Client: How does a binder hold a surface that mixes carboxylates, aromatic rings and exposed backbone, when every polar group it covers must give up water? My target is a septum formation-related domain-containing protein from Micrococcales, and my binder is a 70-residue minibinder.

Target: MNTRRLGRLVGATVAAAGTIAAMSACGMLGGSVPTAEVGDCTNADDLNTQFTEFPTVDCSEEHDAEVFYKFEMPDGDFPGDDAISTEAEAQCTGDAFTDYVGVAYADSEIYANFVPPNEDTWNDNNDREVICILVLDGETTTGSLEGANR

Starting binder: NLEEEADEFIERLFSKFLPRESRRRRRKGKHLFKFRVRNYYNQNGIKDEEEFFKWIGEEFIKFVLIHFKK

Backbone model:
């Protein structure tokens, strides 16, 4: 339940590049999976790189992304990136987005991305957690986007 | 570069297959679909450029059926 997403992006890339490398990377990345809390502020570019701890900044500093929701994929075999993306898109652009931001995704100026589990963390760390991220396009903010109604 | 070419291809797919959707709906859909493509690239890498663009086209069809109810 309380798993971290240590090396999520790193493991995903290595696993995709080759099955043998993925198996080795799984062993090398067997620590806790880094995770985040709702309300954590971050920057989208930092989430596109490898990280061993979820990269956060003080919300009073300029940032362009914010964690707004988390959910878990059902237990079972790794369902594949397609299935995870489909579910993450549904969850991160659905009611959770509307409840946090104040307007529906389709009507909002704010975008959503997500940080999914990868095959390595799924198999080695029982990682099922998807982290939903608000993202601003071409601008930054200070404070929280909760209730922004934009 | 390949990311730029993928983005341009995605732009053309939305313009060709969803021309009557509002600008806002297309923009929101494009952002989400581009992120799906970026995740694929980050997780799988690209071994064959032609296969990558074929995959994008196939994924676009699935995406439209889910998010724009065909």
């Amino acid at each position: 339940m309380n798993t971290r997403r240590l090396g999520r992006l790193v493991g995903a890339t290595v696993a995709a590049a080759g099955t043998i490398a993925a198996m080795s990377a799984c062993g090398m990345l067997g620590g806790s999976v880094p995770t985040a809390e709702v309300g954590d502020c971050t920057n989208a570019d930092d989430l596109n790189t490898q990280f061993t701890e979820f990269p956060t900044v003080d919300c009073s500093e300029e940032h362009d992304a914010e964690v707004f929701y988390k959910f878990e994929m059902p237990d079972g075999d790794f369902p594949g990136d397609d299935a995870i993306s489909t579910e993450a898109e549904a969850q991160c652009t659905g009611d959770a987005f509307t409840d946090y931001v104040g307007v529906a995704y389709a009507d909002s100026e704010i975008y959503a991305n997500f940080v999914p589990p990868n095959e390595d963390t799924w198999n080695d760390n029982n990682d099922r957690e998807v982290i939903c991220i608000l993202v601003l396009d071409g601008e930054t903010t200070t404070g929280s986007l909760e209730g922004a109604n934009r | 570069n390949l990311e730029e070419e993928a983005d341009e291809f995605i732009e053309r797919l939305f313009s060709k297959f969803l021309p009557r959707e509002s600008r806002r709906r297309r923009r929101k859909g494009k952002h989400l679909f581009k992120f799906r493509v970026r995740n694929y690239y980050n997780q799988n890498g690209i071994k064959d450029e032609e296969e990558f663009f074929k995959w994008i086209g196939e994924e676009f069809i699935k995406f439209v059926l889910i998010h724009f109810k065909k």

Consultant: It has to replace that water with suitable partners while fitting the surface. All structures and outcomes here are computed predictions, not assay results. Each candidate carries swaps in the binder and is compared with the parent, the best design so far.

Client: Take H31Q+F35K, in helix 2. His31 rests against target Tyr111, and Phe35 against target Asn113 and Phe114. What does this do to the strength of the complex?

Consultant: It is predicted to weaken it greatly, leaving no reliable binding pose. Losing both rings may cost close packing, though neither swap can be singled out.

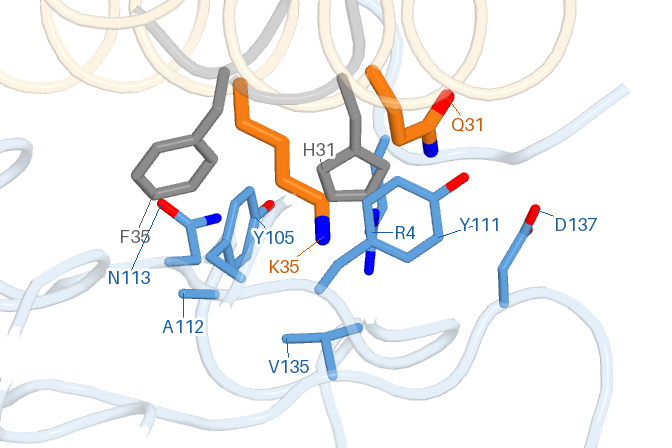
F35K and H31Q near target Tyr111 and Asn113, with old side chains gray, new ones orange and target residues blue. Dashes in these pictures mark polar contacts in a single prediction; only those that persist from model to model count as bonds in the text.

Client: Is K28V+H67N worth pursuing? Lys28 hydrogen-bonds to the target backbone at Tyr105, Ser108 and Ile110, while His67, in helix 3, bonds to target Glu89.

Consultant: No, predicted binding is far worse, and the pose is uncertain. Valine has no amine to offer backbone carbonyls, and asparagine may fall short of the glutamate.

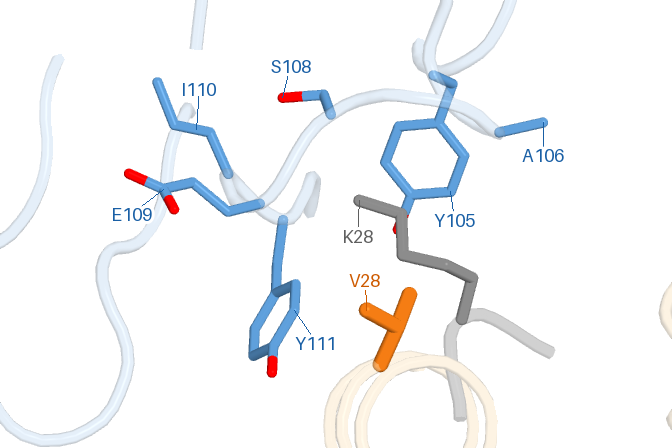
K28V beside target Tyr105, Ser108 and Ile110.

Client: In R27P+N39S, the old Arg27 hydrogen-bonds to target Tyr111 and Asn39 grazes target Phe114. Is this candidate predicted to be the better binder?

Consultant: No, far worse, with no dependable placement. Proline may disrupt helix 2, although its effect isn't isolated.

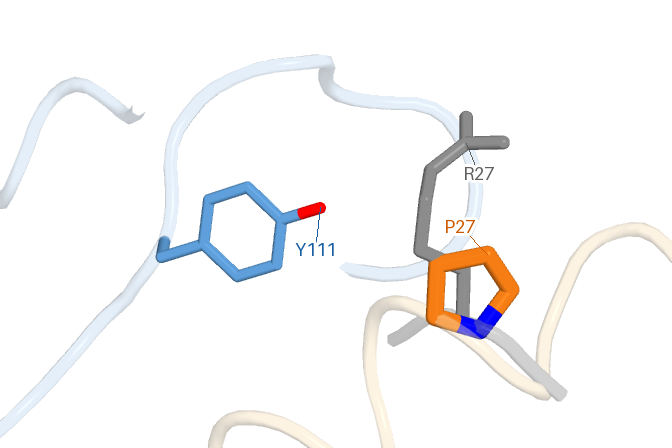
R27P beside target Tyr111.

Client: F35Q+N42L replaces Phe35, against target Asn113 and Phe114, and Asn42, whose backbone bonds to that of target Thr13. Does the modelled complex tighten or loosen?

Consultant: It tightens, and this becomes the parent. Gln35 hydrogen-bonds to target Asn113, and Leu42 meets target Asn48. Binder Arg38, Asn39 and Gln43 gain contact with target Asn48, Pro116 and Asn118, respectively. That end of the helix seems better seated, through either swap or both.

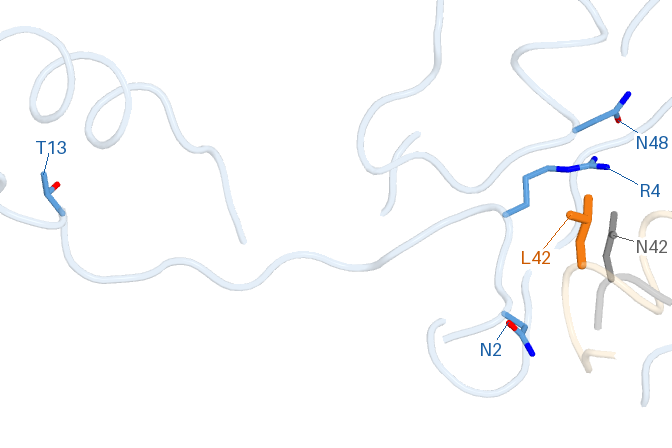
N42L near target Thr13 and Asn48.

Client: Arg24 bonds to the target backbone at Asp107 and Ser108. Rate R24K: helps, hurts, or neutral?

Consultant: Neutral in the prediction, so arginine stays. Lysine keeps the bond to target Asp107 and leans against it, which apparently suffices.

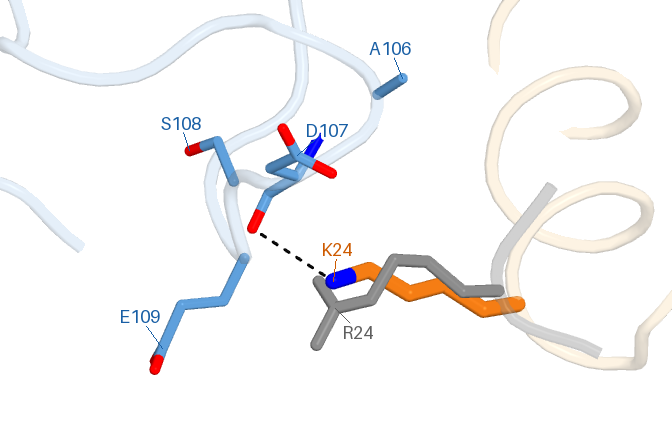
R24K beside target Asp107 and Ser108.

Client: Arg23 has no lasting target contact. Will the target be bound less tightly after R23E?

Consultant: No, about equally tightly in the model. Glutamate finds no partner either, probably why the charge reversal is tolerated. The parent stands.

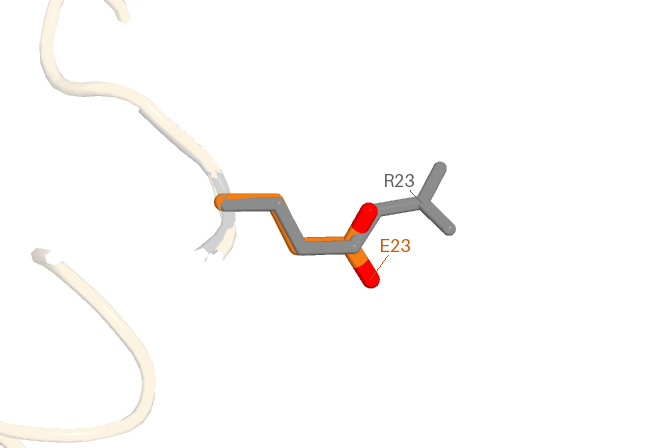
R23E, with no target residue close enough to draw.

Client: H31Y+L42I changes His31, against target Tyr111, and Leu42, against target Asn48. What happens to the strength of the complex?

Consultant: It is predicted to weaken. Both contacts survive, Tyr31 also reaches target Val135, and the Ile42 backbone bonds to target Gln50. These contacts don't explain the decline.

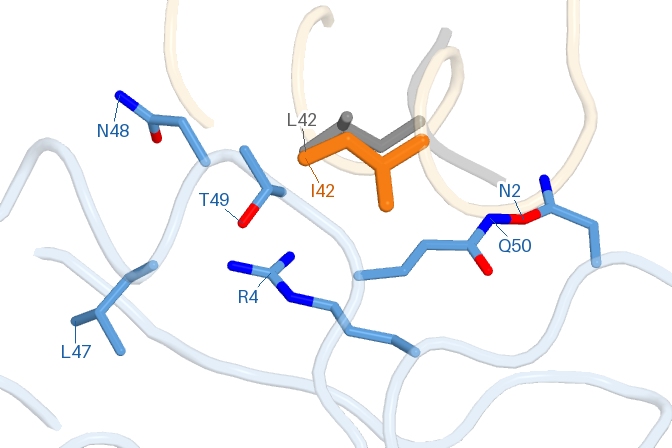
L42I near target Asn48 and Gln50.

Client: Gln35 touches and hydrogen-bonds to target Asn113. Is Q35V worth pursuing for binding?

Consultant: Yes, it is expected to bind better and becomes the parent. Val35 nestles against target Asn113 and Phe114, and binder Asn39 gains a bond to the latter's backbone. A compact nonpolar group may let the helix settle against this strand, outweighing the lost hydrogen bond.

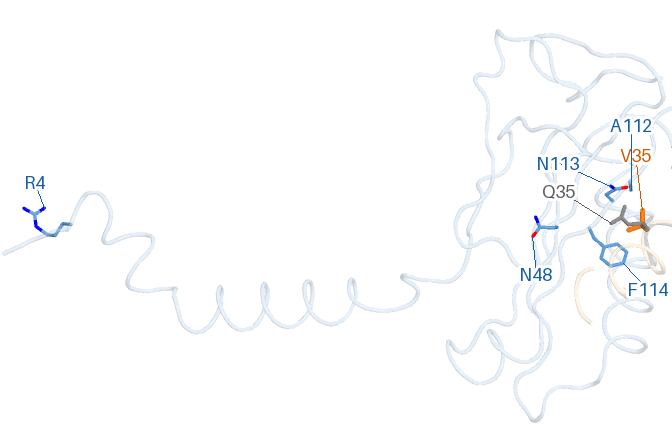
Q35V beside target Asn113 and Phe114.

Client: In R38Q+Q43N, Arg38 currently lacks a steady partner and Gln43 touches target Asn118. Is this predicted to be the better binder?

Consultant: No, comparable, so the parent stays. Gln38 meets target Asn48 and Asn43 keeps the existing contact, suggesting some latitude among polar side chains here.

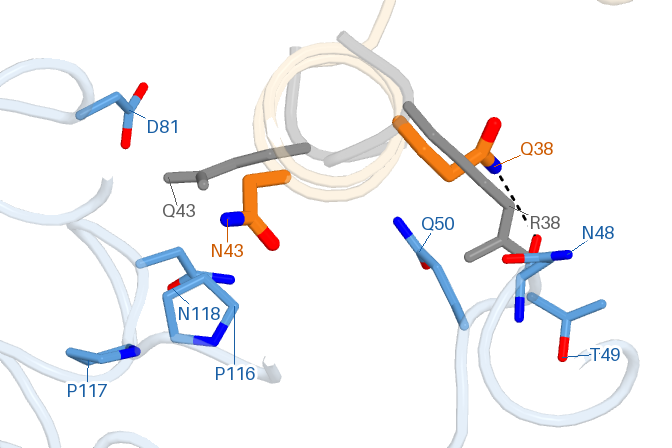
Q43N and R38Q near target Asn48 and Asn118.

Client: Consider V35F+L42Q+Q43F. Val35 contacts target Asn113 and Phe114, Leu42 target Asn48 and Gln50, and Gln43 target Asn118. Tighter or looser in the model?

Consultant: Much looser. Gln42 bonds to target Arg4 and the backbone of target Asn48, and Phe43 meets target Pro116. But Phe35 touches only target Asn113, and binder Asn39 loses its backbone partner. Bulk at 35 may push the helix off the strand, though the other swaps could contribute.

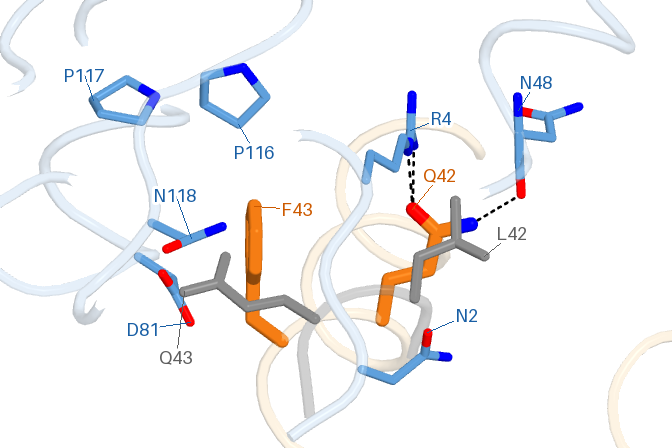
Q43F and L42Q near target Arg4, Asn48 and Pro116.

Client: Arg36 forms a salt bridge with target Glu89 and bonds to target Thr86, Arg38 has no steady partner, and Gln43 touches target Asn118. How do you rate R36N+R38K+Q43P?

Consultant: It hurts predicted binding badly, and no trustworthy pose emerges. Asparagine lacks arginine's charge and reach, and proline may distort the helix end.

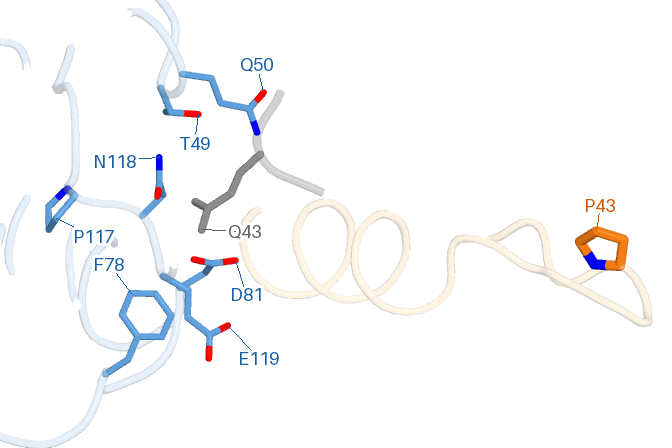
Q43P laid onto the parent's pose, near target Pro117 and Asn118.

Client: H31F+R36K+F63R alters His31, against target Tyr111, plus Arg36 and Phe63, both contacting target Glu89. Will the target be held less tightly?

Consultant: Yes, far less tightly by prediction, with no settled arrangement. Lysine may not reproduce arginine's hydrogen bonds, or the other swaps may spoil packing.

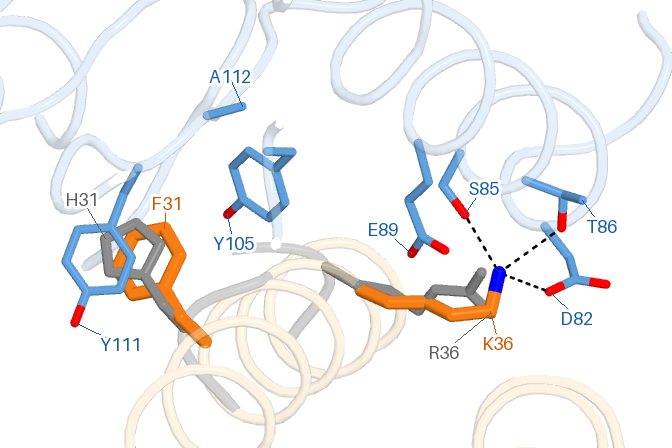
R36K and H31F near target Thr86, Glu89 and Tyr111.

Client: What does Q43N alone do to the complex, given that Gln43 touches target Asn118?

Consultant: Nothing notable to its predicted strength, so the parent stands. Asn43 keeps that contact. Binder His31 gains a bond to the backbone of target Ala112, while the Lys28 backbone loses one to target Tyr105, perhaps an even trade.

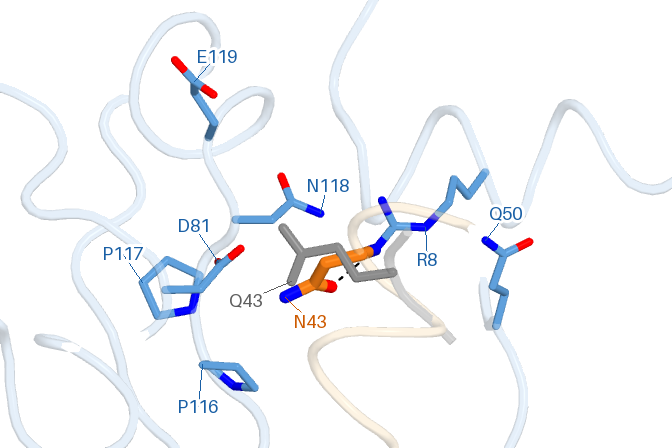
Q43N near target Pro116 and Asn118.

Client: Val35 sits against target Asn113 and Phe114, and Glu59, in helix 3, lies near the like charge of target Asp82. Is V35Q+E59K worth pursuing?

Consultant: No, computed binding is far worse. Lys59 forms a salt bridge with target Asp82, but binder Lys62 loses its own. Gln35 bonds to target Asn113 again, and binder Asn39 loses its backbone bond. The candidate seems merely to exchange bridges while surrendering valine's advantage.

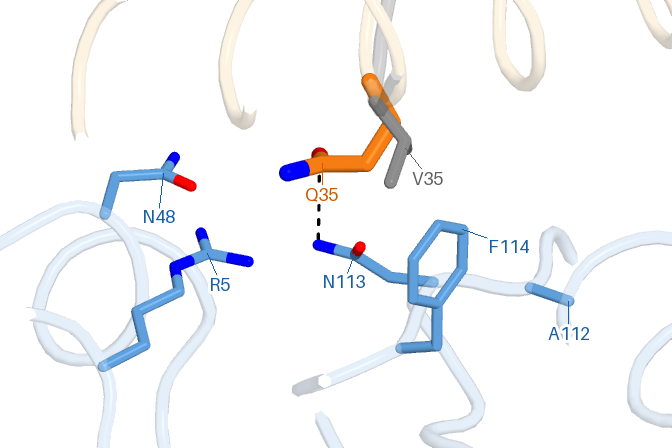
V35Q beside target Asn113 and Phe114.

Client: K28V+I66T replaces Lys28, bonded to the target backbone around Ser108, and Ile66, against target Thr86. Is it predicted to bind better?

Consultant: No, far worse, without a credible pose. Both candidates carrying K28V fare this way, which suggests the lysine is an anchor, although neither isolates it.

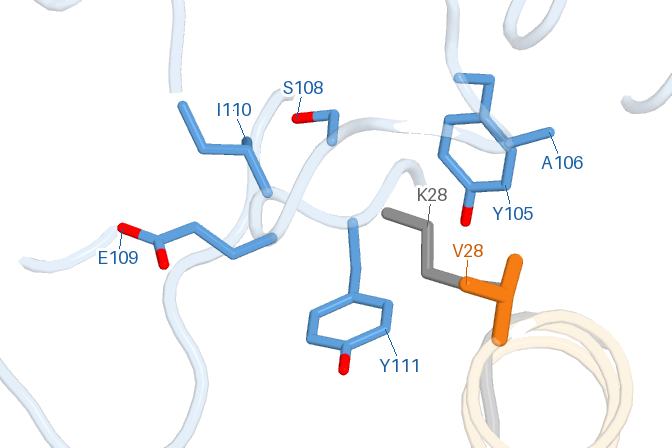
K28V near target Tyr105, Ser108 and Tyr111.

Client: In P19S+Q43N+G45N, the loop residues Pro19 and Gly45 have no regular target contact, and Gln43 touches target Asn118. Does the modelled complex tighten or loosen?

Consultant: It tightens, giving a new parent. Ser19 and Asn45 find no steady partners and Asn43 keeps the old one, but binder Arg36 gains a salt bridge with target Asp82, and binder Tyr40 meets target Asp81. Since Q43N alone is neutral, the loop swaps may help indirectly by repositioning helix 2.

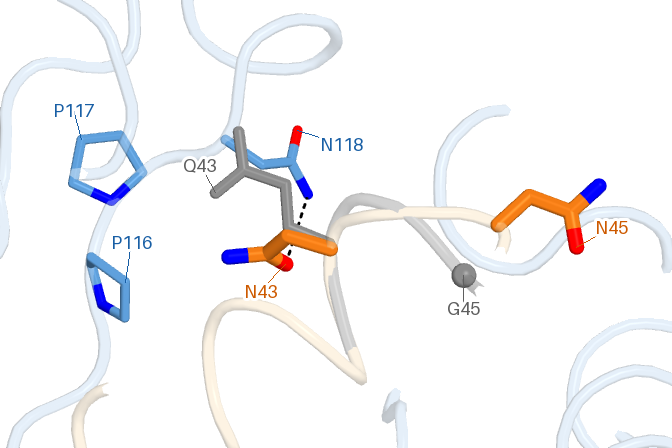
Q43N and G45N near target Pro116, Pro117 and Asn118, with the old binder laid onto the new pose.

Client: Asn1, at the binder's tip, makes no persistent target contact. Does N1Y help, hurt, or neither?

Consultant: It hurts greatly in the prediction. Tyr1 has no steady partner either. Binder His67 gains packing against target Glu89, but the newly gained contacts with target Asp81 and Asp82 disappear. How the swap causes this is unclear.

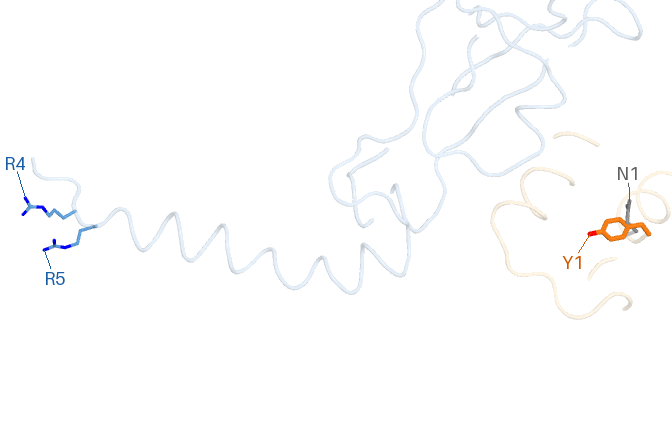
N1Y near target Arg4 and Arg5.

Client: Asn39 bonds to the backbone of target Phe114 and touches target Pro116. Will binding be less tight after N39A?

Consultant: No, it is predicted to be about as tight, and the parent stays. Alanine still touches the proline, so the hydrogen bond appears dispensable.

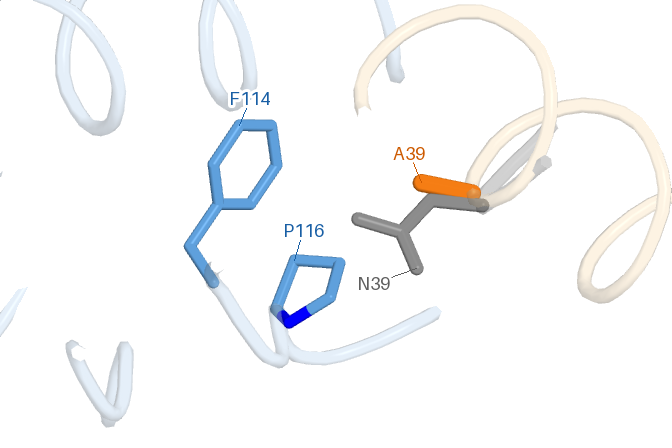
N39A beside target Phe114 and Pro116.

Client: Leu32 lies against target Glu89 and Thr93. What does L32R do to the strength of the complex?

Consultant: It weakens the modelled complex sharply. Arg32 bonds to target Thr93 and reaches target Tyr105 but leaves the glutamate, and binder Arg36 loses its bridge to target Asp82. A long charged chain probably fits poorly in leucine's place, even with an acid nearby.

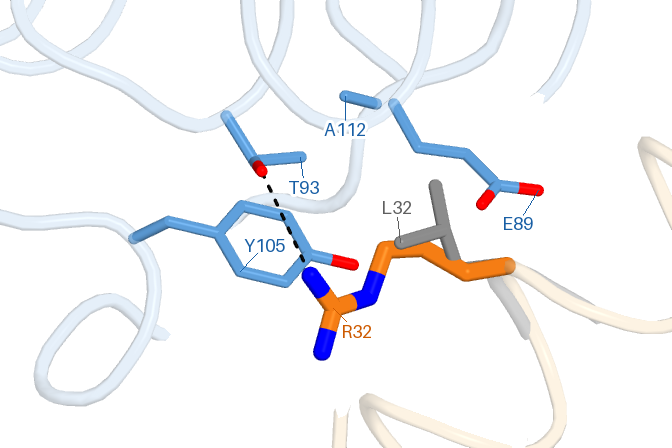
L32R near target Glu89, Thr93 and Tyr105.

Client: Which design comes out best overall?

Consultant: The one carrying P19S+F35V+N42L+Q43N+G45N, predicted to bind far better than the start, with a confidently modelled interface.

Final binder: NLEEEADEFIERLFSKFLSRESRRRRRKGKHLFKVRVRNYYLNNNIKDEEEFFKWIGEEFIKFVLIHFKK

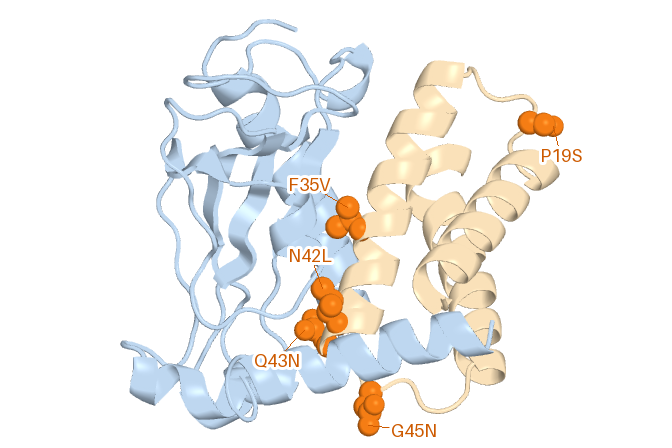
The final complex, with the target pale blue, the binder pale orange and side chains that differ from the start as orange spheres.

Client: So what does this target want from a binder?

Consultant: The predictions favor an interface carried by helix 2, with nonpolar packing between well-placed positive charges. Single swaps support valine over glutamine at 35, against target Asn113 and Phe114, and leucine over arginine at 32. Combined swaps suggest keeping Lys28 for the target's backbone carbonyls, Arg36 for target Asp82 and Glu89, His31 against target Tyr111, and Leu42 against target Asn48. From helix 3, binder Lys62, Phe63 and His67 meet the same acidic patch as Arg36.

Binder positions 23, 24, 38, 39 and 43 tolerate some change, while loops and the N-terminus can matter without steady target contact. The predictions disfavor candidates with proline in helix 2, bulk or charge at 35, or valine at 28, and an added hydrogen bond or salt bridge is no assurance of better predicted binding.